# Designing a minibinder against bacterial NIF3

A lysine on one of the target's helices marks this site, offering a positive tip for polar partners and a hydrocarbon stem for packing. The target is the bacterial NGG1p interacting factor NIF3, possibly a single domain of it, and the binder is a helical miniprotein of 75 residues. All structures and binding effects here are computed, and none is measured.

Target: MFKIIVFVPEDAISRVKDALFQAGAGNIGDYSHCCWQVLGKGQFLPGEHSQPAIGSRGNICEVSEYRLETVCDGSCIKSALTAMLDAHPYETPAYEVLEIKSLEHF

Starting binder: GLSPRERRRRFLEGQAAYAFERFLIAYRDLRAVKRYRRQYGADDESDYLLAEARQQVEYYDNAYDRAMAALRALQ

Computed backbone of the complex, before any changes:
Amino acid sequence: MFKIIVFVPEDAISRVKDALFQAGAGNIGDYSHCCWQVLGKGQFLPGEHSQPAIGSRGNICEVSEYRLETVCDGSCIKSALTAMLDAHPYETPAYEVLEIKSLEHF
Amino acid sequence: GLSPRERRRRFLEGQAAYAFERFLIAYRDLRAVKRYRRQYGADDESDYLLAEARQQVEYYDNAYDRAMAALRALQ
């Protein structure tokens, strides 16, 4: 089982969640569309050679964004990540994938 | 020490992880070529790059699936 963590602008959160769930993420037993999200502030400094969609080169940018978390089985992980990437407004979104183990595994 | 079955499981897990990483890299490259073509139009060079990126995505997609099938067969 995998955990997907992705950072999503406020105005794209519903679109990205829908893409993940349609691809099979967010299923825990008989429950579907399972996720957790928290609104926070992301920060980055666009480099001299970047082409930023927001902010400007050489200046720290802060943006409101969600940290979105959901789970995904290994059978769906490729489809879920590609659907998320295609729905995400950024060309290189910040995300991580973690393999998670249940208590029974230990 | 690890049993032969556990050694094979770890080997296959490594193969799956490698294929998954390469799949995501190939998919990123495919998205970049598609973006270039939307912005500047298609040309012979980008036709070649598109085909190459699609092949890499397919190759590592299949490699991941084969490793996962082998892992299921160990159970």

The binder's first helix lies along target Ile77, Lys78, Leu81, Thr82, Leu85 and Asp86 and reaches Glu91, while its second helix gathers around Lys78. Every replacement is in the binder, and each variant is compared with the parent, the best design so far.

## Y64H

Binder Tyr64, on the second helix, packs against target Lys78. What does histidine do here?

Result: The variant is predicted to improve binding greatly and becomes the parent. His64 keeps the packing and adds a hydrogen bond to Lys78, so a polar partner for the lysine probably helps in this setting.

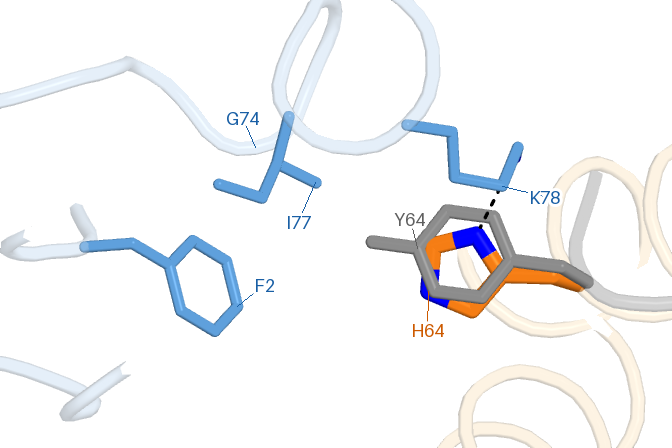
Y64H near target Gly74, Ile77 and Lys78, with the old side chain gray, the new one orange and target residues blue. Dashes in these pictures mark polar contacts in a single prediction; the text counts only contacts that most of the models share.

## F20W

Phe20, on the first helix, rests on target Ile77, Lys78 and Leu81. How does the larger tryptophan fare?

Result: It underperforms badly in silico, with no reliable bound structure. The indole may be too bulky for this hydrophobic patch.

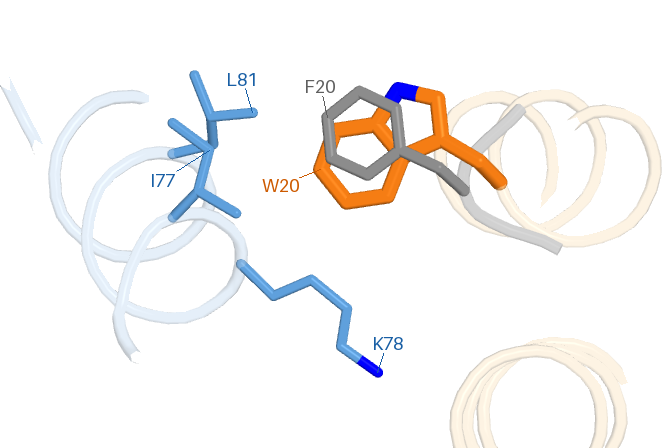
F20W beside target Ile77, Lys78 and Leu81.

## D61G and M68F

On the second helix, Asp61 forms a salt bridge with target Lys78, and Met68 has no steady contact. What follows from glycine and phenylalanine?

Result: The pair is predicted to impair binding. Phe68 reaches target Gly74, but Gly61 hardly meets Lys78. Losing the salt bridge, or loosening the helix with glycine, may outweigh the new packing.

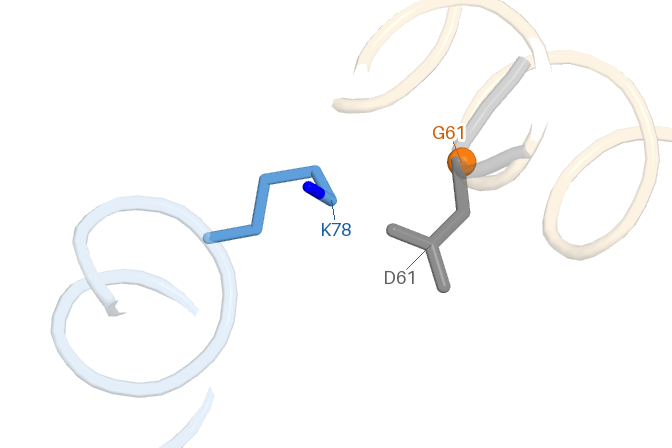
D61G beside target Lys78.

## Y27V and R37Q

Tyr27, on the first helix, lies against target Thr82, Leu85 and Asp86 and hydrogen-bonds to Asp86. Arg37 has no lasting contact. What if they become valine and glutamine?

Result: By the model, this variant is far less likely to bind, and its placement is uncertain. Suspicion falls on valine, which lacks tyrosine's reach and hydroxyl.

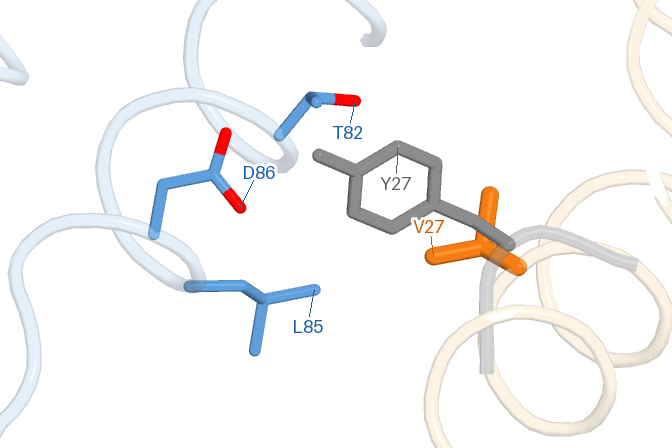
Y27V beside target Thr82, Leu85 and Asp86.

## Y27V, D61S and H64F

Valine again replaces Tyr27, while serine and phenylalanine replace Asp61 and His64, both polar partners of target Lys78. How does this combination compare?

Result: Predicted binding is severely impaired, and no convincing complex emerges. Both helices lose polar groups that met the target, so no single replacement can be blamed.

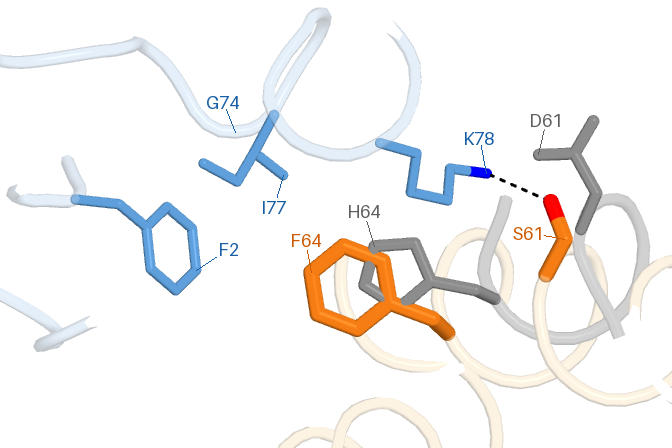
H64F and D61S near target Gly74, Ile77 and Lys78.

## Y27V, Y59K and R72K

Here Y27V comes with lysines in place of Tyr59 and Arg72, second-helix residues without steady target contacts. What is the effect?

Result: The variant falls far below the parent in silico and has no dependable pose. Y27V is common to this setback and the previous two, which implicates it without isolating it.

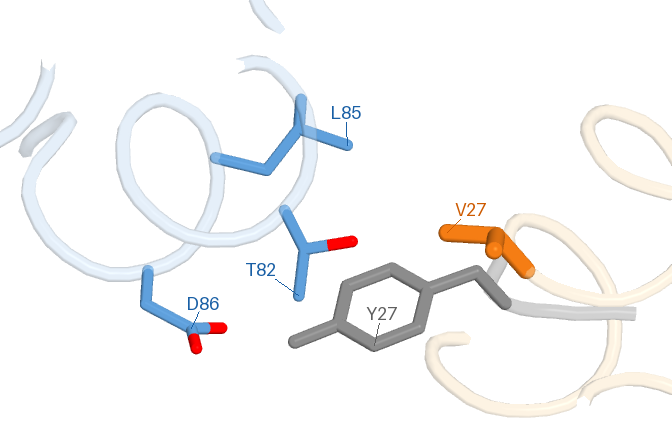
Y27V with target Thr82, Leu85 and Asp86.

## H64D

His64 packs against target Lys78 and hydrogen-bonds to it. What does a negative charge do there?

Result: Predicted binding is about unchanged, and the parent keeps His64. Asp64 packs against Lys78 and forms a salt bridge with it, suggesting that either kind of polar partner serves.

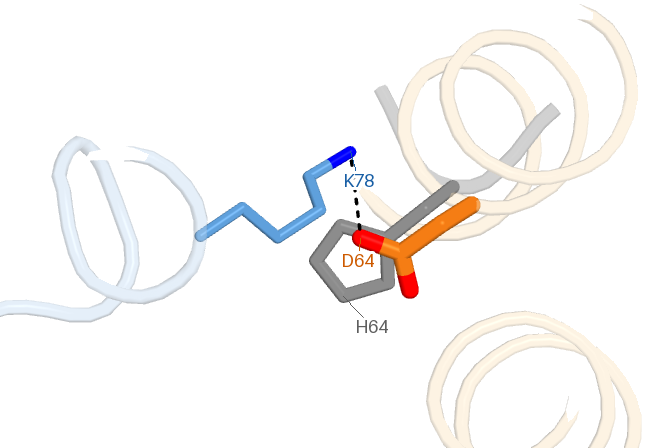
H64D beside target Lys78.

## Y27K

Tyr27 covers target Thr82 and Leu85 and bonds to the acidic Asp86. How does a positive lysine compare?

Result: This replacement alone makes binding much less likely, by the model, leaving no trustworthy pose. A flexible, charged chain apparently cannot stand in for the broad ring.

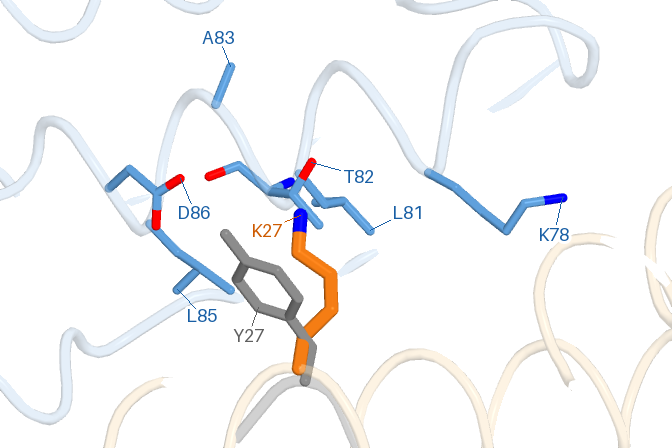
Y27K, laid onto the parent's pose, near target Thr82, Leu85 and Asp86.

## R31K

Arg31, a helical turn beyond Tyr27, packs against target Leu85 and hydrogen-bonds to the backbone of Leu85 and Glu91. What happens with lysine, which has the same charge?

Result: R31K is predicted to impair binding sharply. Lys31 bonds to the Leu85 backbone and pairs with target Asp86, but loses the Glu91 bond and the Leu85 packing. Arginine's wide guanidinium group probably spans backbone oxygens that a single amine cannot.

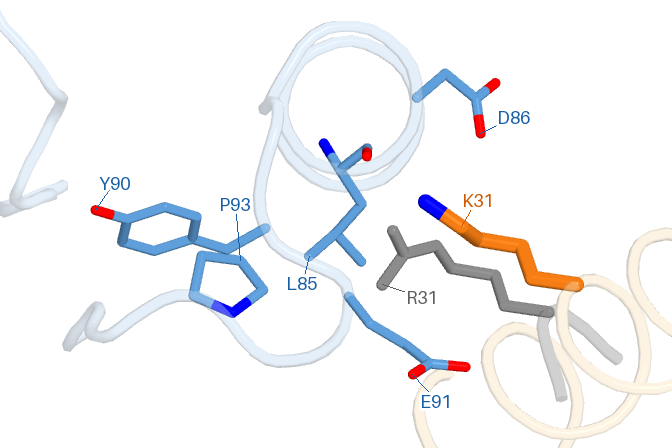
R31K near target Leu85, Asp86 and Glu91.

## R31M, Q39D and H64E

Methionine replaces Arg31, which holds the target backbone, aspartate replaces the non-contacting Gln39, and glutamate replaces His64 beside target Lys78. How do they fare together?

Result: They underperform heavily in silico, and the binder cannot be placed with confidence. Methionine's inability to make arginine's hydrogen bonds is a plausible cause, though the others may contribute.

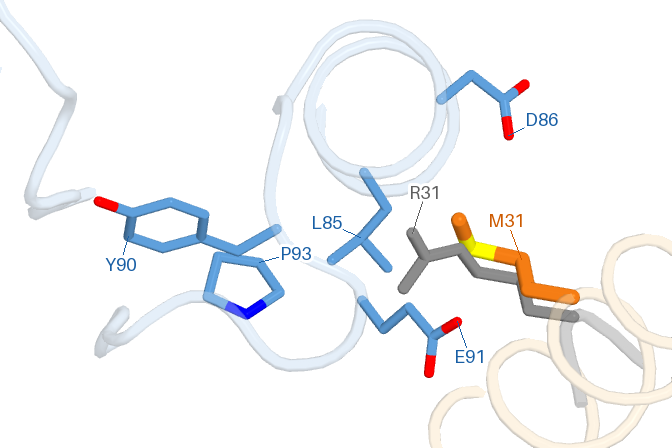
R31M near target Leu85, Asp86 and Glu91.

## Y27S

Tyr27 offers its hydroxyl to target Asp86 and its ring to Thr82 and Leu85. What about serine, a hydroxyl without the ring?

Result: The model finds binding far less likely and settles on no clear pose. Serine is presumably too short to reach Asp86 or cover its neighbors.

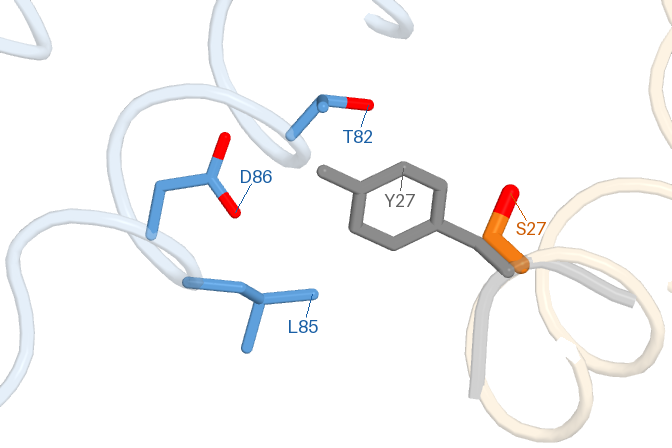
Y27S beside target Thr82, Leu85 and Asp86.

## L24W and D61Q

Leu24, on the first helix, touches target Leu81, and Asp61 pairs with target Lys78. What do tryptophan and glutamine bring?

Result: A large impairment of binding is predicted, with no credible arrangement of the complex. Crowding at Leu81, the lost negative charge, or both could be responsible.

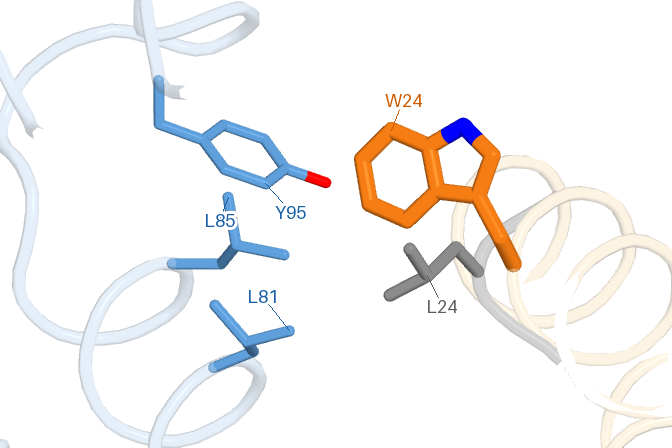
L24W, laid onto the parent's pose, near target Leu81, Leu85 and Tyr95.

## A16L, R35A and M68F

Ala16 and Met68 have no steady target contacts, while Arg35 packs against target Glu91 and forms a salt bridge with it. What comes of leucine at 16, alanine at 35 and phenylalanine at 68?

Result: This variant outperforms the parent in silico, and all three replacements are carried forward. Phe68 settles against target Gly74 and Ser75, and Leu16 makes no steady contact. Ala35 scarcely reaches Glu91, but binder Arg38 takes over the salt bridge. The new packing may help, now with Asp61 intact, but the credit cannot be divided.

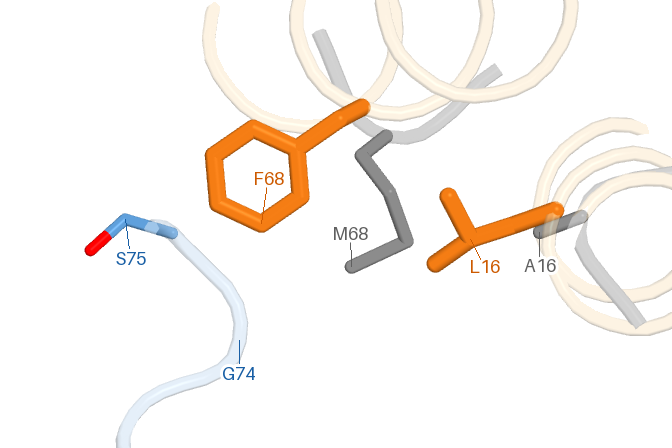
M68F and A16L, shown with target Gly74 and Ser75.

## H64W and F68H

His64 hydrogen-bonds to target Lys78, and Phe68 covers target Gly74 and Ser75. What if they become tryptophan and histidine?

Result: Binding becomes much less likely, by the model. Trp64 packs against target Gly74, Ile77 and Lys78 but makes no hydrogen bond, and His68 loses steady contact. Binder Leu24 also leaves Leu81, and Asp61 loses a backbone hydrogen bond with Lys78, hinting that the bulky ring shifts the binder.

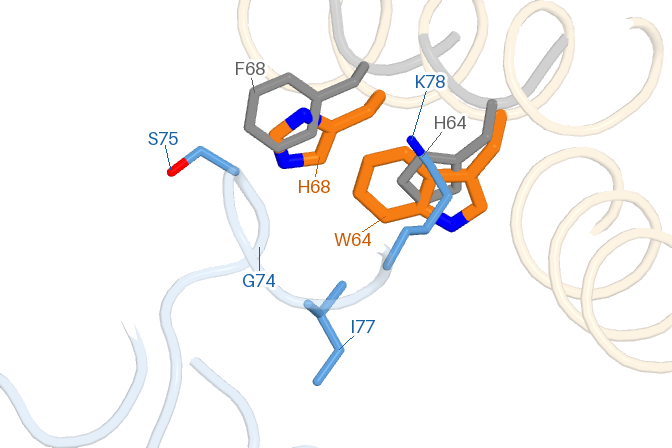
H64W and F68H near target Gly74, Ser75, Ile77 and Lys78.

## Y27H and R31V

Tyr27 and Arg31 both engage target Leu85 and Asp86, and in this parent Arg31 bonds to the backbone of Leu85, Tyr90 and Glu91. How do histidine and valine compare?

Result: The pair underperforms by a wide margin in silico and yields no reliable pose. Both shorter side chains probably fall short of their partners.

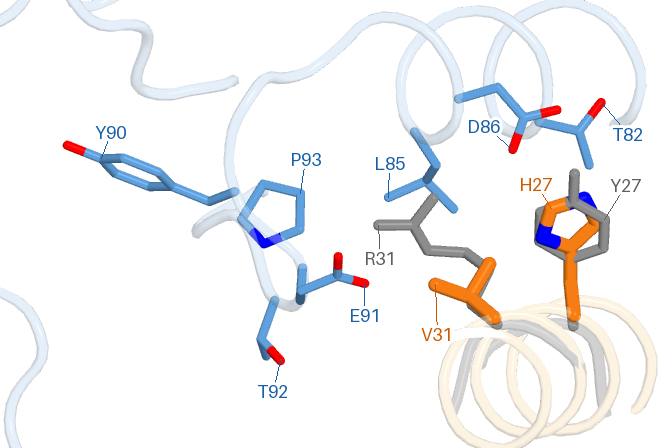
R31V and Y27H, laid onto the parent's pose, near target Leu85, Asp86 and Glu91.

## R31K, H64Y and D65E

Lysine replaces the backbone-binding Arg31, tyrosine returns in place of His64, and glutamate replaces Asp65. The last two positions both contact target Lys78. What is the net effect?

Result: These replacements are predicted to impair binding greatly. Glu65 keeps a salt bridge to Lys78, and Tyr64 bonds to the target's Gly74 backbone. However, Lys31 misses the Tyr90 and Glu91 backbone, and binder Arg38 loses Glu91. R31K is the likeliest cause, given its effect alone.

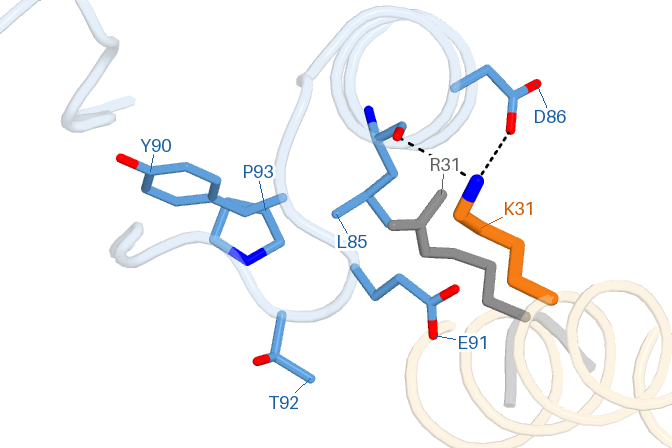
R31K near target Leu85, Asp86, Tyr90 and Glu91.

## F20L and H64Y

Phe20 sits at the patch around target Ile77 and Leu81, and His64 bonds to target Lys78. What do leucine and tyrosine do together?

Result: The variant is more likely to bind, by the model, and becomes the parent. Leu20 packs against target Phe2 and Ile77. Tyr64 lies against Gly74, Ile77 and Lys78 and hydrogen-bonds to the Gly74 backbone. Binder Glu13 gains a salt bridge to target Lys101, though it also nears the like-charged Glu99. Since histidine earlier outperformed tyrosine at 64, the smaller Leu20 may let the ring fit differently, but neither replacement is isolated here.

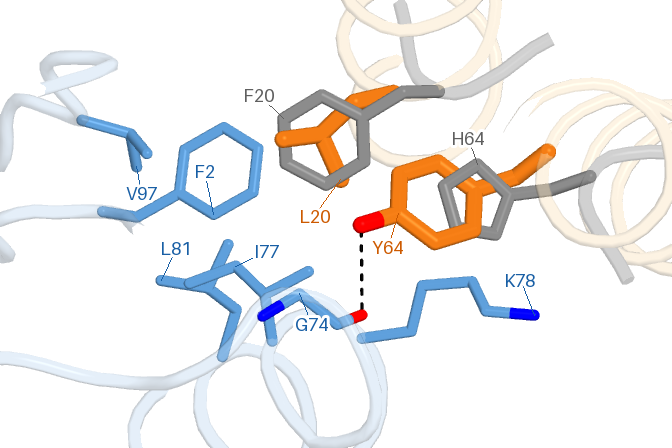
F20L and H64Y near target Phe2, Gly74, Ile77 and Lys78.

## What the target wants

That last variant is the best overall. It carries A16L, F20L, R35A and M68F, has a confidently modelled interface and far outperforms the starting design in silico.

Final binder: GLSPRERRRRFLEGQLAYALERFLIAYRDLRAVKAYRRQYGADDESDYLLAEARQQVEYYDNAYDRAFAALRALQ

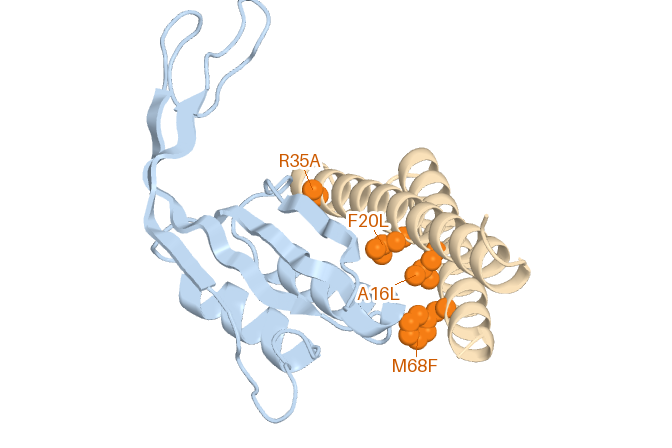
The final complex, with the target pale blue, the binder pale orange and side chains that differ from the start as orange spheres.

The predictions favor keeping binder Tyr27 and Arg31 above all. Tyrosine supplies a ring for target Thr82 and Leu85 and a hydroxyl for Asp86, while arginine links the Leu85 and Glu91 backbone. Every variant replacing either fares far worse, even with lysine.

Around target Lys78, the predictions favor acidic residues at binder positions 61 and 65, although neither is tested alone. Position 64 suits histidine or aspartate when Phe20 is present, and tyrosine alongside Leu20.

The hydrophobic strip from target Ile77 to Thr82 is met by binder Leu20, Phe23 and Leu24. At the edges, binder Phe68 covers Gly74 and Ser75, and Arg38 pairs with Glu91. The predictions argue against tryptophan at 20, and more tentatively against tryptophan at 24 or 64 and the loss of charge at 61.